The target is a methyltransferase with the sequence: MLAPAFTLMRAKADFVHQFIRNPRKMGSITPSSEALCRTMVEAVDWRHQFRIAELGAGDGVLTRRLLAKMAPEATLDVFEISSALAQKLNALDDERMTVRTCSAEYLNGSYDAIFSGLPLLSLSQELREAILQAVFHALGPNGVFVQFQYTSLTQPDLSRYFTWERQRVLKNVPPAWVYRCTRHYAP

The starting nanobody, numbered sequentially along its chain, is: EVQLVESGGRLVRTGGSLRLSCAASGFNVTGFVTGWFRQAPGKEREVVAAILWGGDTTWHADSVKGRFTISRDNAKNTVYLQMNSLKPEDTAVYYCAALTYEGLSHSQLDYWGQGTQVTVSS

Co-folded model of the target and the binder:
């Protein structure tokens, strides 16, 4: 009991300490993000994932790991609104991947898995709702939505559309929750 | 449009108190790490206090610990800095900042206010 609580308190202190030393560096890839990426990627059975989407791919940290797991016949649609970041993503040069430079709220299609690095809590309520609705409608019959958050504050939003389970990633700085979501019938 | 607007900076005497406000618009402060920074003449900008998502975790620099308190009113989308027992070395321009931290997406979104001057006289 004390060990998990102590680990969480230390991770929060480490995050604040890193923020103080270099606030701009907090958006950079760190060794701790490997545990987060692994947890997200391992949330699905890759033998059954052929139509995949990624929301908010950034400069491709998770994207590269998705491509490494995907079957040769699988496809990845990547949504990234920044044209500069989209250009970096295209440089990965993988024919299975299509980069779409637009808001994730315009996600459509039918996907076996949708992965998201979007900071849902920092978005307006209106945009957050639009994205979650788009994800709900774009999941195929057995589709899975995998996303992470640093807090549990978006769980009410997720519960309106999804049945979910979560896993704590204490090795990430800051610690994160990875949510594995499936479509949920109306209550 | 994203804006951070600081207010409340003024001249106070040593030992006095002052409350700074930082009103945010165009984004929700609960989705960001928000904080107060200060820059004294001829010195580098330094972080004074920070508050994490949800408001349950705060941090204060050792130089202000016990004297300054960061807080947030989510309904007003506003971050505060209560400054007590002010000293001449607290004289600086105080900046509010909101920083996006996205471990995988790496959006370079840091929003800064224009600053408010705090002057503490002997």
């Amino acid at each position: 009991m004390l060990a998990p609580a102590f680990t969480l308190m230390r991770a929060k202190a480490d995050f604040v300490h890193q923020f103080i030393r270099n606030p701009r560096k907090m958006g950079s890839i760190t060794p701790s993000s490997e545990a987060l990426c692994r947890t997200m990627v391992e949330a699905v059975d890759w033998r059954h994932q052929f139509r995949i989407a990624e929301l908010g791919a950034g400069d491709g940290v998770l994207t590269r790991r998705l491509l490494a797991k995907m079957a040769p016949e699988a496809t990845l649609d990547v949504f990234e609104i920044s044209s500069a970041l989209a250009q970096k993503l295209n440089a990965l040069d993988d024919e299975r991947m299509t980069v779409r430079t637009c808001s994730a709220e315009y996600l459509n299609g039918s996907y076996d898995a949708i992965f998201s690095g979007l900071p849902l809590l920092s978005l307006s309520q209106e945009l957050r709702e639009a994205i979650l609705q788009a994800v709900f409608h774009a999941l195929g019959p057995n589709g899975v939505f995998v996303q992470f958050q640093y807090t549990s504050l978006t769980q009410p939003d997720l519960s309106r559309y999804f049945t979910w389970e979560r896993q704590r990633v204490l090795k990430n700085v800051p610690p994160a929750w990875v949510y594995r979501c499936t479509r949920h019938y109306a209550p | 449009e994203v804006q951070l607007v600081e207010s409340g900076g003024r001249l106070v005497r040593t030992g006095g108190s002052l409350r700074l406000s930082c009103a945010a618009s165009g984004f929700n402060v609960t989705g960001f790490v928000t904080g107060w920074f200060r820059q004294a003449p001829g010195k580098e900008r330094e972080v004074v206090a920070a508050i994490l998502w949800g408001g349950d975790t705060t941090w204060h620099a050792d130089s202000v610990k016990g004297r300054f308190t960061i807080s947030r009113d989510n309904a007003k989308n506003t971050v505060y800095l209560q400054m007590n027992s002010l000293k001449p070395e607290d004289t600086a321009v105080y900046y509010c900042a909101a920083l996006t931290y996205e471990g995988l997406s790496h959006s370079q979104l840091d929003y800064w206010g224009q600053g408010t001057q705090v002057t503490v006289s002997s």

All structures and binding effects are computed rather than measured, and may be mistaken.

The first design carries phenylalanine in place of Val33 in the binder's CDR1, and is predicted to bind the target about as before. Neither version can be placed reliably on the target, so contacts cannot explain why the larger side chain is tolerated. The starting nanobody remains the reference, the best design so far.

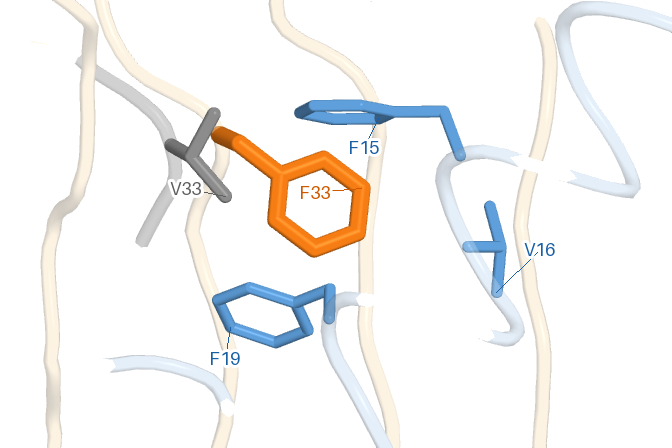
Phenylalanine (new, orange) in place of Val33 (old, gray), with target Phe15, Val16 and Phe19 (blue). Dashes in these pictures mark polar contacts in a single prediction; some don't hold up in repeat predictions, and the text doesn't count them.

Methionine in place of Gly31 in CDR1, with glutamine in place of Asp110 in CDR3, leaves the nanobody a weaker predicted binder. The pair adds bulk and removes a negative charge, but the binding geometry stays uncertain and the two effects cannot be separated. Neither mutation is kept.

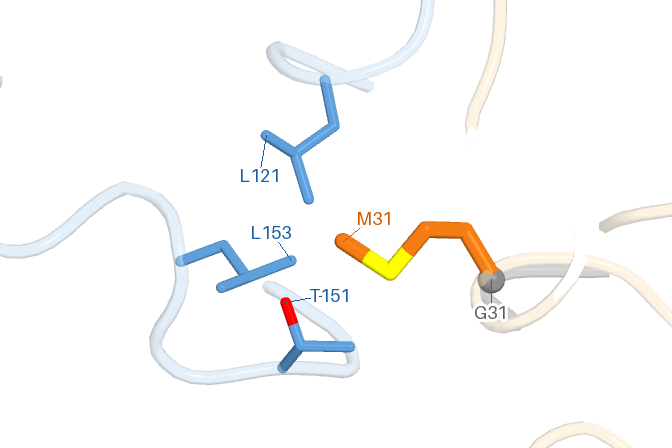
Methionine in place of Gly31, with target Leu121, Thr151 and Leu153 and the old binder overlaid on the new pose.

With valine in place of Gly31, phenylalanine in place of Tyr101 in CDR3 and leucine in place of Asp110, affinity is estimated to be lower than that of the reference. All three make the loops more hydrophobic, yet no dependable binding mode emerges, and the reference stands.

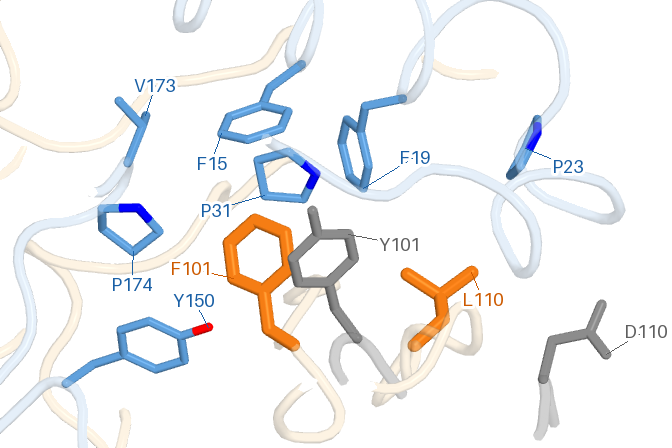
Phenylalanine in place of Tyr101 and leucine in place of Asp110, with target Phe19, Pro23, Tyr150 and Pro174.

Per the model, tyrosine in place of Asp56 in CDR2 probably impairs recognition of the target. An aromatic ring replaces a small acidic group, but there are no trustworthy contacts to account for the loss. Asp56 stays.

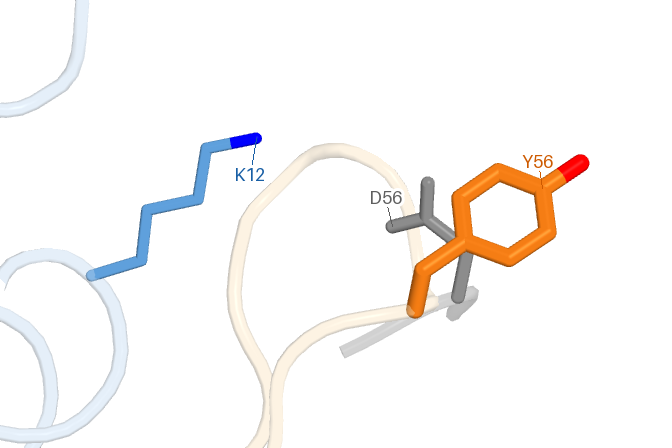
Tyrosine in place of Asp56, with target Lys12.

Engagement of the target by the design with tyrosine in place of Glu102 in CDR3 is predicted to intensify. The binder now takes a defined position, with Tyr102 lying against target Gly117, Leu118, Pro119, Phe148 and Tyr150 and hydrogen bonding to Gln149. This largely nonpolar patch plausibly suits a ring with a polar tip better than a carboxylate. The design becomes the reference.

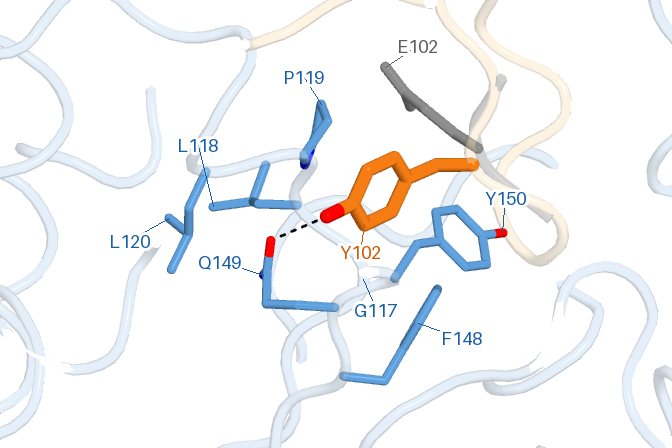
Tyrosine in place of Glu102, with target Gly117 to Leu120 and Phe148 to Tyr150.

Given arginine in place of Gly54 in CDR2, the nanobody is expected to bind less readily. The glycine only grazes target Thr151 and Leu153, and with arginine the complex is no longer well defined. A long, charged side chain may fit poorly there, and Gly54 is retained.

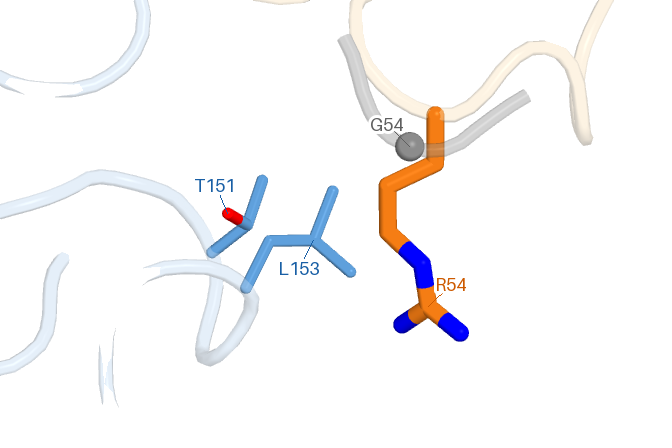
Arginine in place of Gly54, with target Thr151 and Leu153.

Tyrosine in place of Gly54, together with aspartate in place of Leu104 in CDR3, yields a weaker binder in the prediction. Leu104 occupies a hydrophobic pocket formed by target Leu36, Cys37, Val61 and Phe148, whereas the variant has no settled position. Burying a charge could be costly, as could bulk at position 54. Both mutations are dropped.

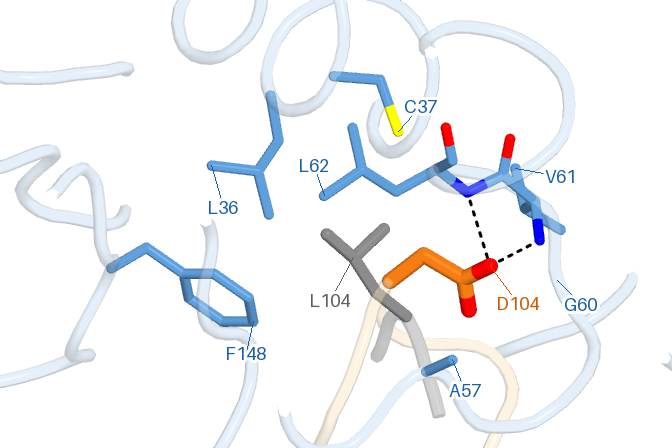
Aspartate in place of Leu104, with target Leu36, Cys37, Val61 and Phe148.

For leucine in place of Tyr102, estimated affinity falls below that of the reference. The tyrosine's packing around target Pro119 and Phe148 and its bond to Gln149 give way to an uncertain placement. Hydrophobicity alone seems insufficient here, so the ring, the hydroxyl or both may matter. Tyr102 stays.

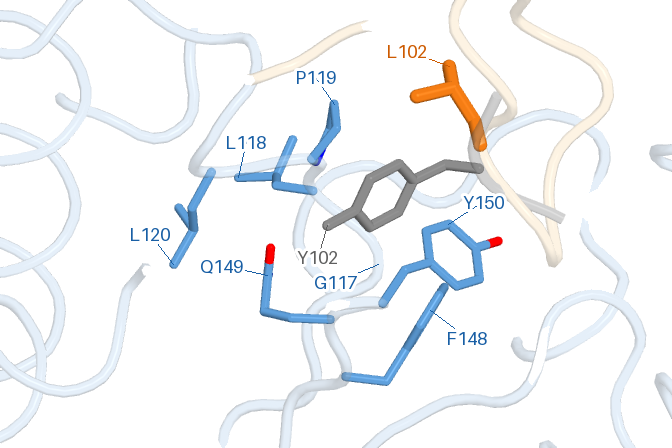
Leucine in place of Tyr102, with target Pro119, Phe148, Gln149 and Tyr150.

According to the model, arginine in place of Leu104 probably impairs recognition severely. Leucine fills the target pocket around Leu36 and Val61, while the arginine design cannot be positioned with confidence. This single mutation suggests that the pocket rejects a large, charged group, and it is not adopted.

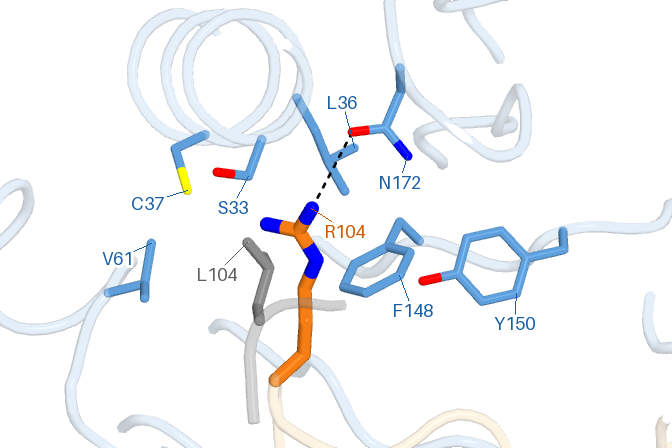
Arginine in place of Leu104, with target Leu36, Cys37, Val61 and Phe148.

With alanine in place of Ser105 in CDR3, modelled engagement persists essentially unchanged. Serine only brushes target Gly56 and Gly58, and alanine does the same while also skimming Gly117, so the hydroxyl appears dispensable. Binder Trp59, Leu99 and Thr100 gain contacts with target Ile20, Pro23 and Ser122, respectively, without evident benefit. The reference keeps Ser105.

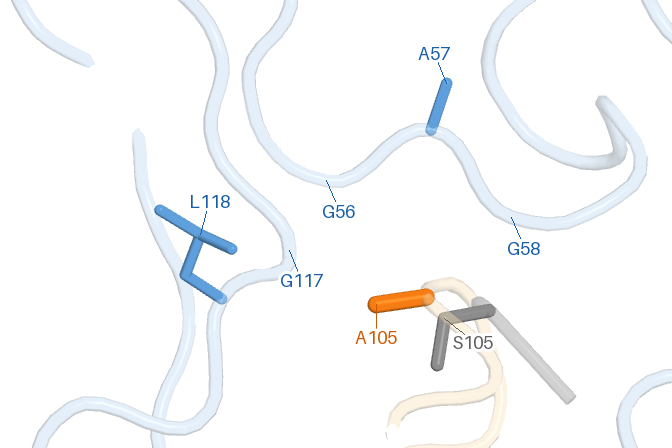
Alanine in place of Ser105, with target Gly56, Gly58 and Gly117.

Carrying isoleucine in place of Gly31, the nanobody is predicted to bind far less readily. The glycine backbone hydrogen bonds to target Ser122, and the variant lacks a reliable binding mode. A branched side chain may prevent that close approach, consistent with the earlier designs containing methionine or valine here. Gly31 is kept.

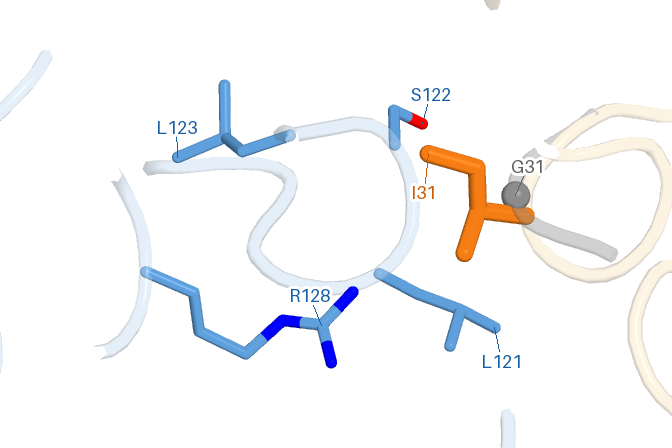
Isoleucine in place of Gly31, overlaid on the reference pose, with target Leu121, Ser122, Leu123 and Arg128.

Glutamate in place of Ser107 and asparagine in place of Gln108, both in CDR3, leave the nanobody a stronger predicted binder. Ser107 has no lasting contact, whereas Glu107 rests on target Leu85 and forms a salt bridge with Lys88. Gln108 lightly touches target Phe19, Pro23 and Arg24, while Asn108 packs against Phe19.

The binder also shifts. Its Asn28 gains hydrogen bonds to the backbone of target Leu121 and Ser122, and its Thr30 meets Leu121, while its Trp53, Trp59 and Tyr101 lose contact with target Thr151, Val16 and Met26, respectively. Neither mutation can be credited alone, and both enter the reference.

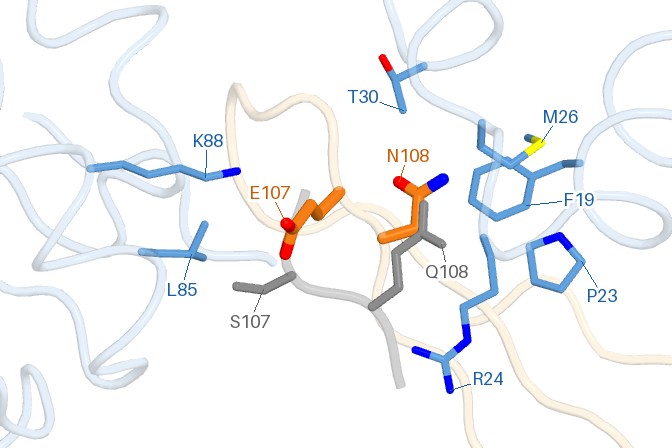
Glutamate in place of Ser107 and asparagine in place of Gln108, with target Phe19, Pro23, Leu85 and Lys88.

With glutamate back in place of Tyr102, affinity is estimated to be far lower than that of the reference. In the shifted complex, the tyrosine contacts target Gly58, Glu80 and Leu85 and hydrogen bonds to Glu80. Glutamate leaves the placement unresolved, perhaps because it loses the ring and would face another acid. Tyr102 remains.

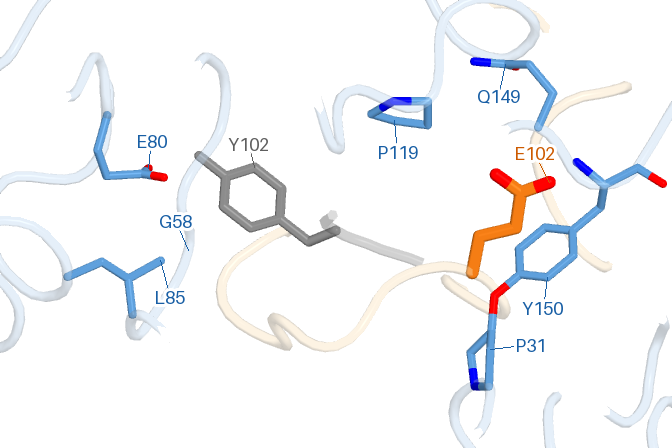
Glutamate in place of Tyr102, overlaid on the reference pose, with target Gly58, Glu80 and Leu85.

In the model, asparagine in place of Phe27 in CDR1 probably causes a large loss of recognition. Phe27 makes only glancing contact with target Ser122 and Ser124, too little to explain why the variant loses its defined position. The ring may instead support the loop's shape, and it is retained.

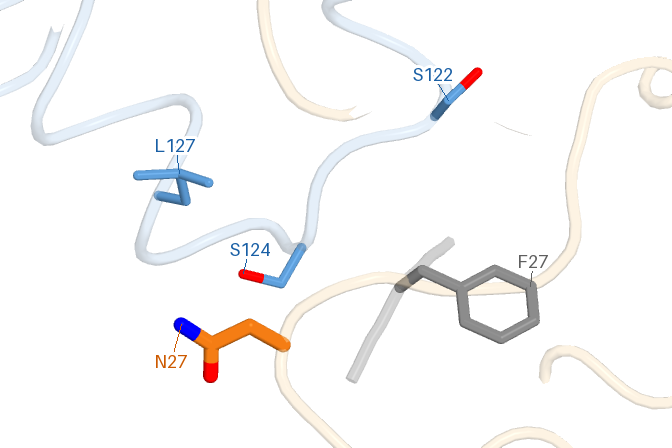
Asparagine in place of Phe27, overlaid on the reference pose, with target Ser122, Ser124 and Leu127.

With isoleucine in place of Leu104, glutamine in place of His106 and glutamine in place of Asn108, all in CDR3, computed engagement intensifies. Ile104 keeps the leucine's contacts with target Leu36, Val61, Leu62 and Phe148 and adds Cys37. Position 106 stays against target Gly27 but trades hydrogen bonds with Asp59 for bonds to Tyr150, Asn172 and the Val173 backbone. Position 108 moves from target Phe19 to Pro23 and Arg24.

Elsewhere, binder Trp53 and Trp59 recover their lost contacts, and Tyr101 bonds to the backbone of target Pro23. Binder Tyr102 leaves target Gly58 and Leu85, and the salt bridge to Lys88 breaks. The contributions cannot be separated, and all three mutations join the reference.

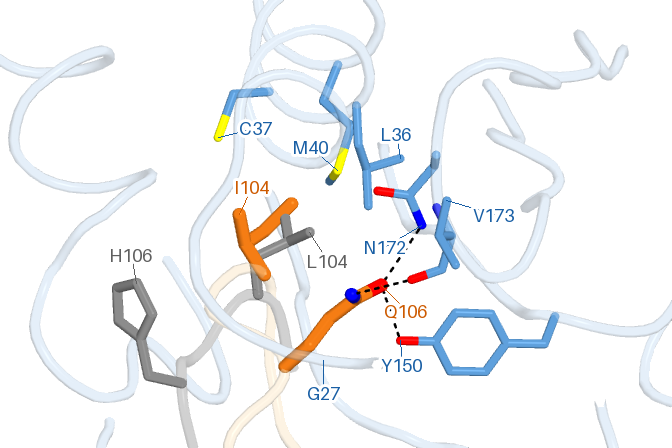
Isoleucine in place of Leu104 and glutamine in place of His106, with target Leu36, Cys37, Tyr150, Asn172 and Val173.

Tyrosine in place of Val33 and tryptophan in place of Leu52 in CDR2 make for a much weaker predicted binder. Val33 sits against target Phe19, and Leu52 against target Phe15 and Val16. The larger rings may crowd this helix, although the variant's geometry is too uncertain to show it. Neither is carried forward.

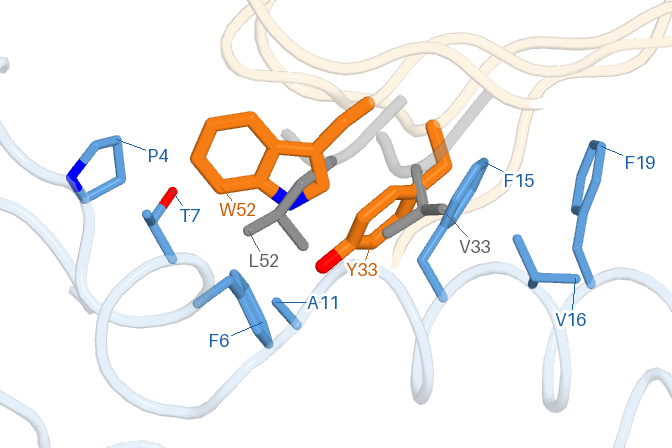
Tyrosine in place of Val33 and tryptophan in place of Leu52, with target Phe15, Val16 and Phe19.

For serine in place of Gln108, estimated affinity is higher than that of the reference. Serine keeps the contact with target Pro23 but not Arg24, and binder Gln106 loses its hydrogen bond to target Tyr150. These losses do not explain the gain, though a short side chain may be easier to accommodate. This design becomes the reference.

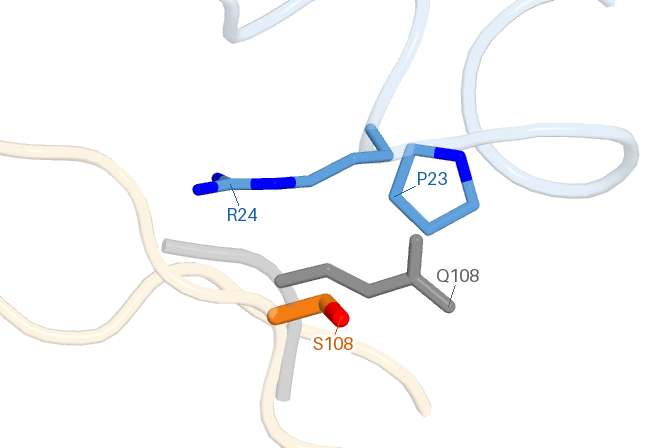
Serine in place of Gln108, with target Pro23 and Arg24.

Per the model, arginine in place of Thr100 and phenylalanine in place of Ile104, both in CDR3, probably impair recognition greatly. Thr100 grazes target Phe19 and Ser122, whereas Arg100 lies against Ser122. Phe104 gains target Ser32 and Gly117 but loses Leu36 and Val61. The binder shifts, and its Asn28 loses its hydrogen bonds to target Leu121 and Ser122. New contacts, including a salt bridge from binder Asp56 to target Lys12, apparently do not compensate. Either larger side chain could be responsible, and neither is kept.

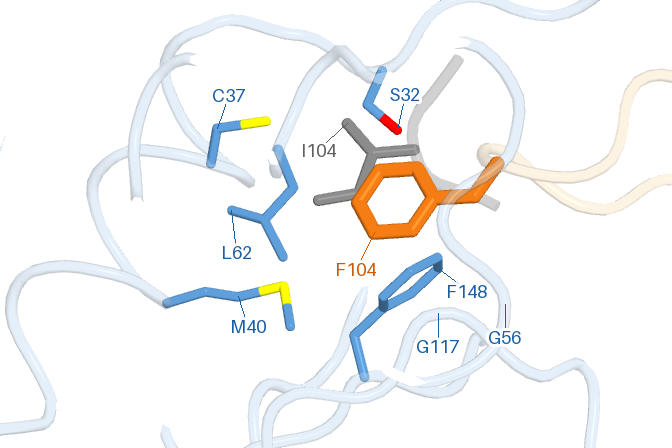
Phenylalanine in place of Ile104, with target Ser32, Cys37, Met40, Leu62 and Phe148.

The best design overall differs from the start by Tyr102, Ile104, Gln106, Glu107 and Ser108. It is predicted to bind far better, through a confidently modelled interface, and its sequence is: EVQLVESGGRLVRTGGSLRLSCAASGFNVTGFVTGWFRQAPGKEREVVAAILWGGDTTWHADSVKGRFTISRDNAKNTVYLQMNSLKPEDTAVYYCAALTYYGISQESLDYWGQGTQVTVSS

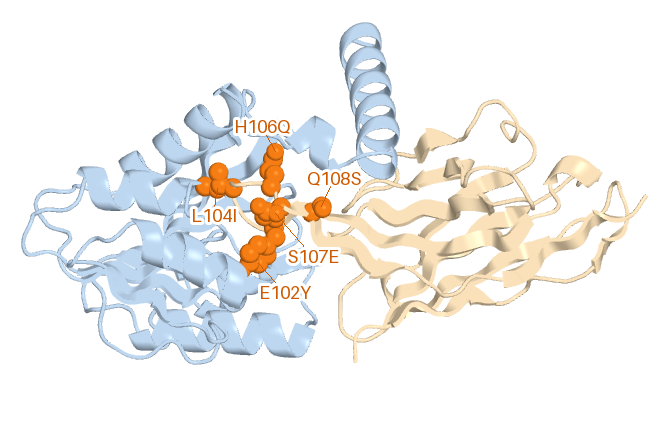
The final complex, with the target pale blue, the binder pale orange and side chains that differ from the start as orange spheres.

The predictions favor a binder anchored through CDR3. Position 102 prefers tyrosine, which meets target Pro119 and hydrogen bonds to Glu80. Position 104 suits a branched aliphatic residue in the target pocket of Leu36, Cys37, Met40, Val61, Leu62 and Phe148. Serine is preferred to glutamine at 108. Support for Gln106 and Glu107 comes only from combined mutations, and Glu107 ends up near the like charge of target Asp59.

Around these anchors, nonpolar and aromatic binder residues, including Val33, Leu52, Trp53, Trp59, Leu99 and Tyr101, cover the helical target surface from Lys12 to Pro23. Binder Asn28 and Gly31 hydrogen bond to the target at Leu121 and Ser122, and neighboring binder Phe27 is best preserved. The predictions disfavor charge at 102 or 104 and bulky replacements for Gly31 or Gly54, as well as paired enlargements at 33 and 52 or at 100 and 104.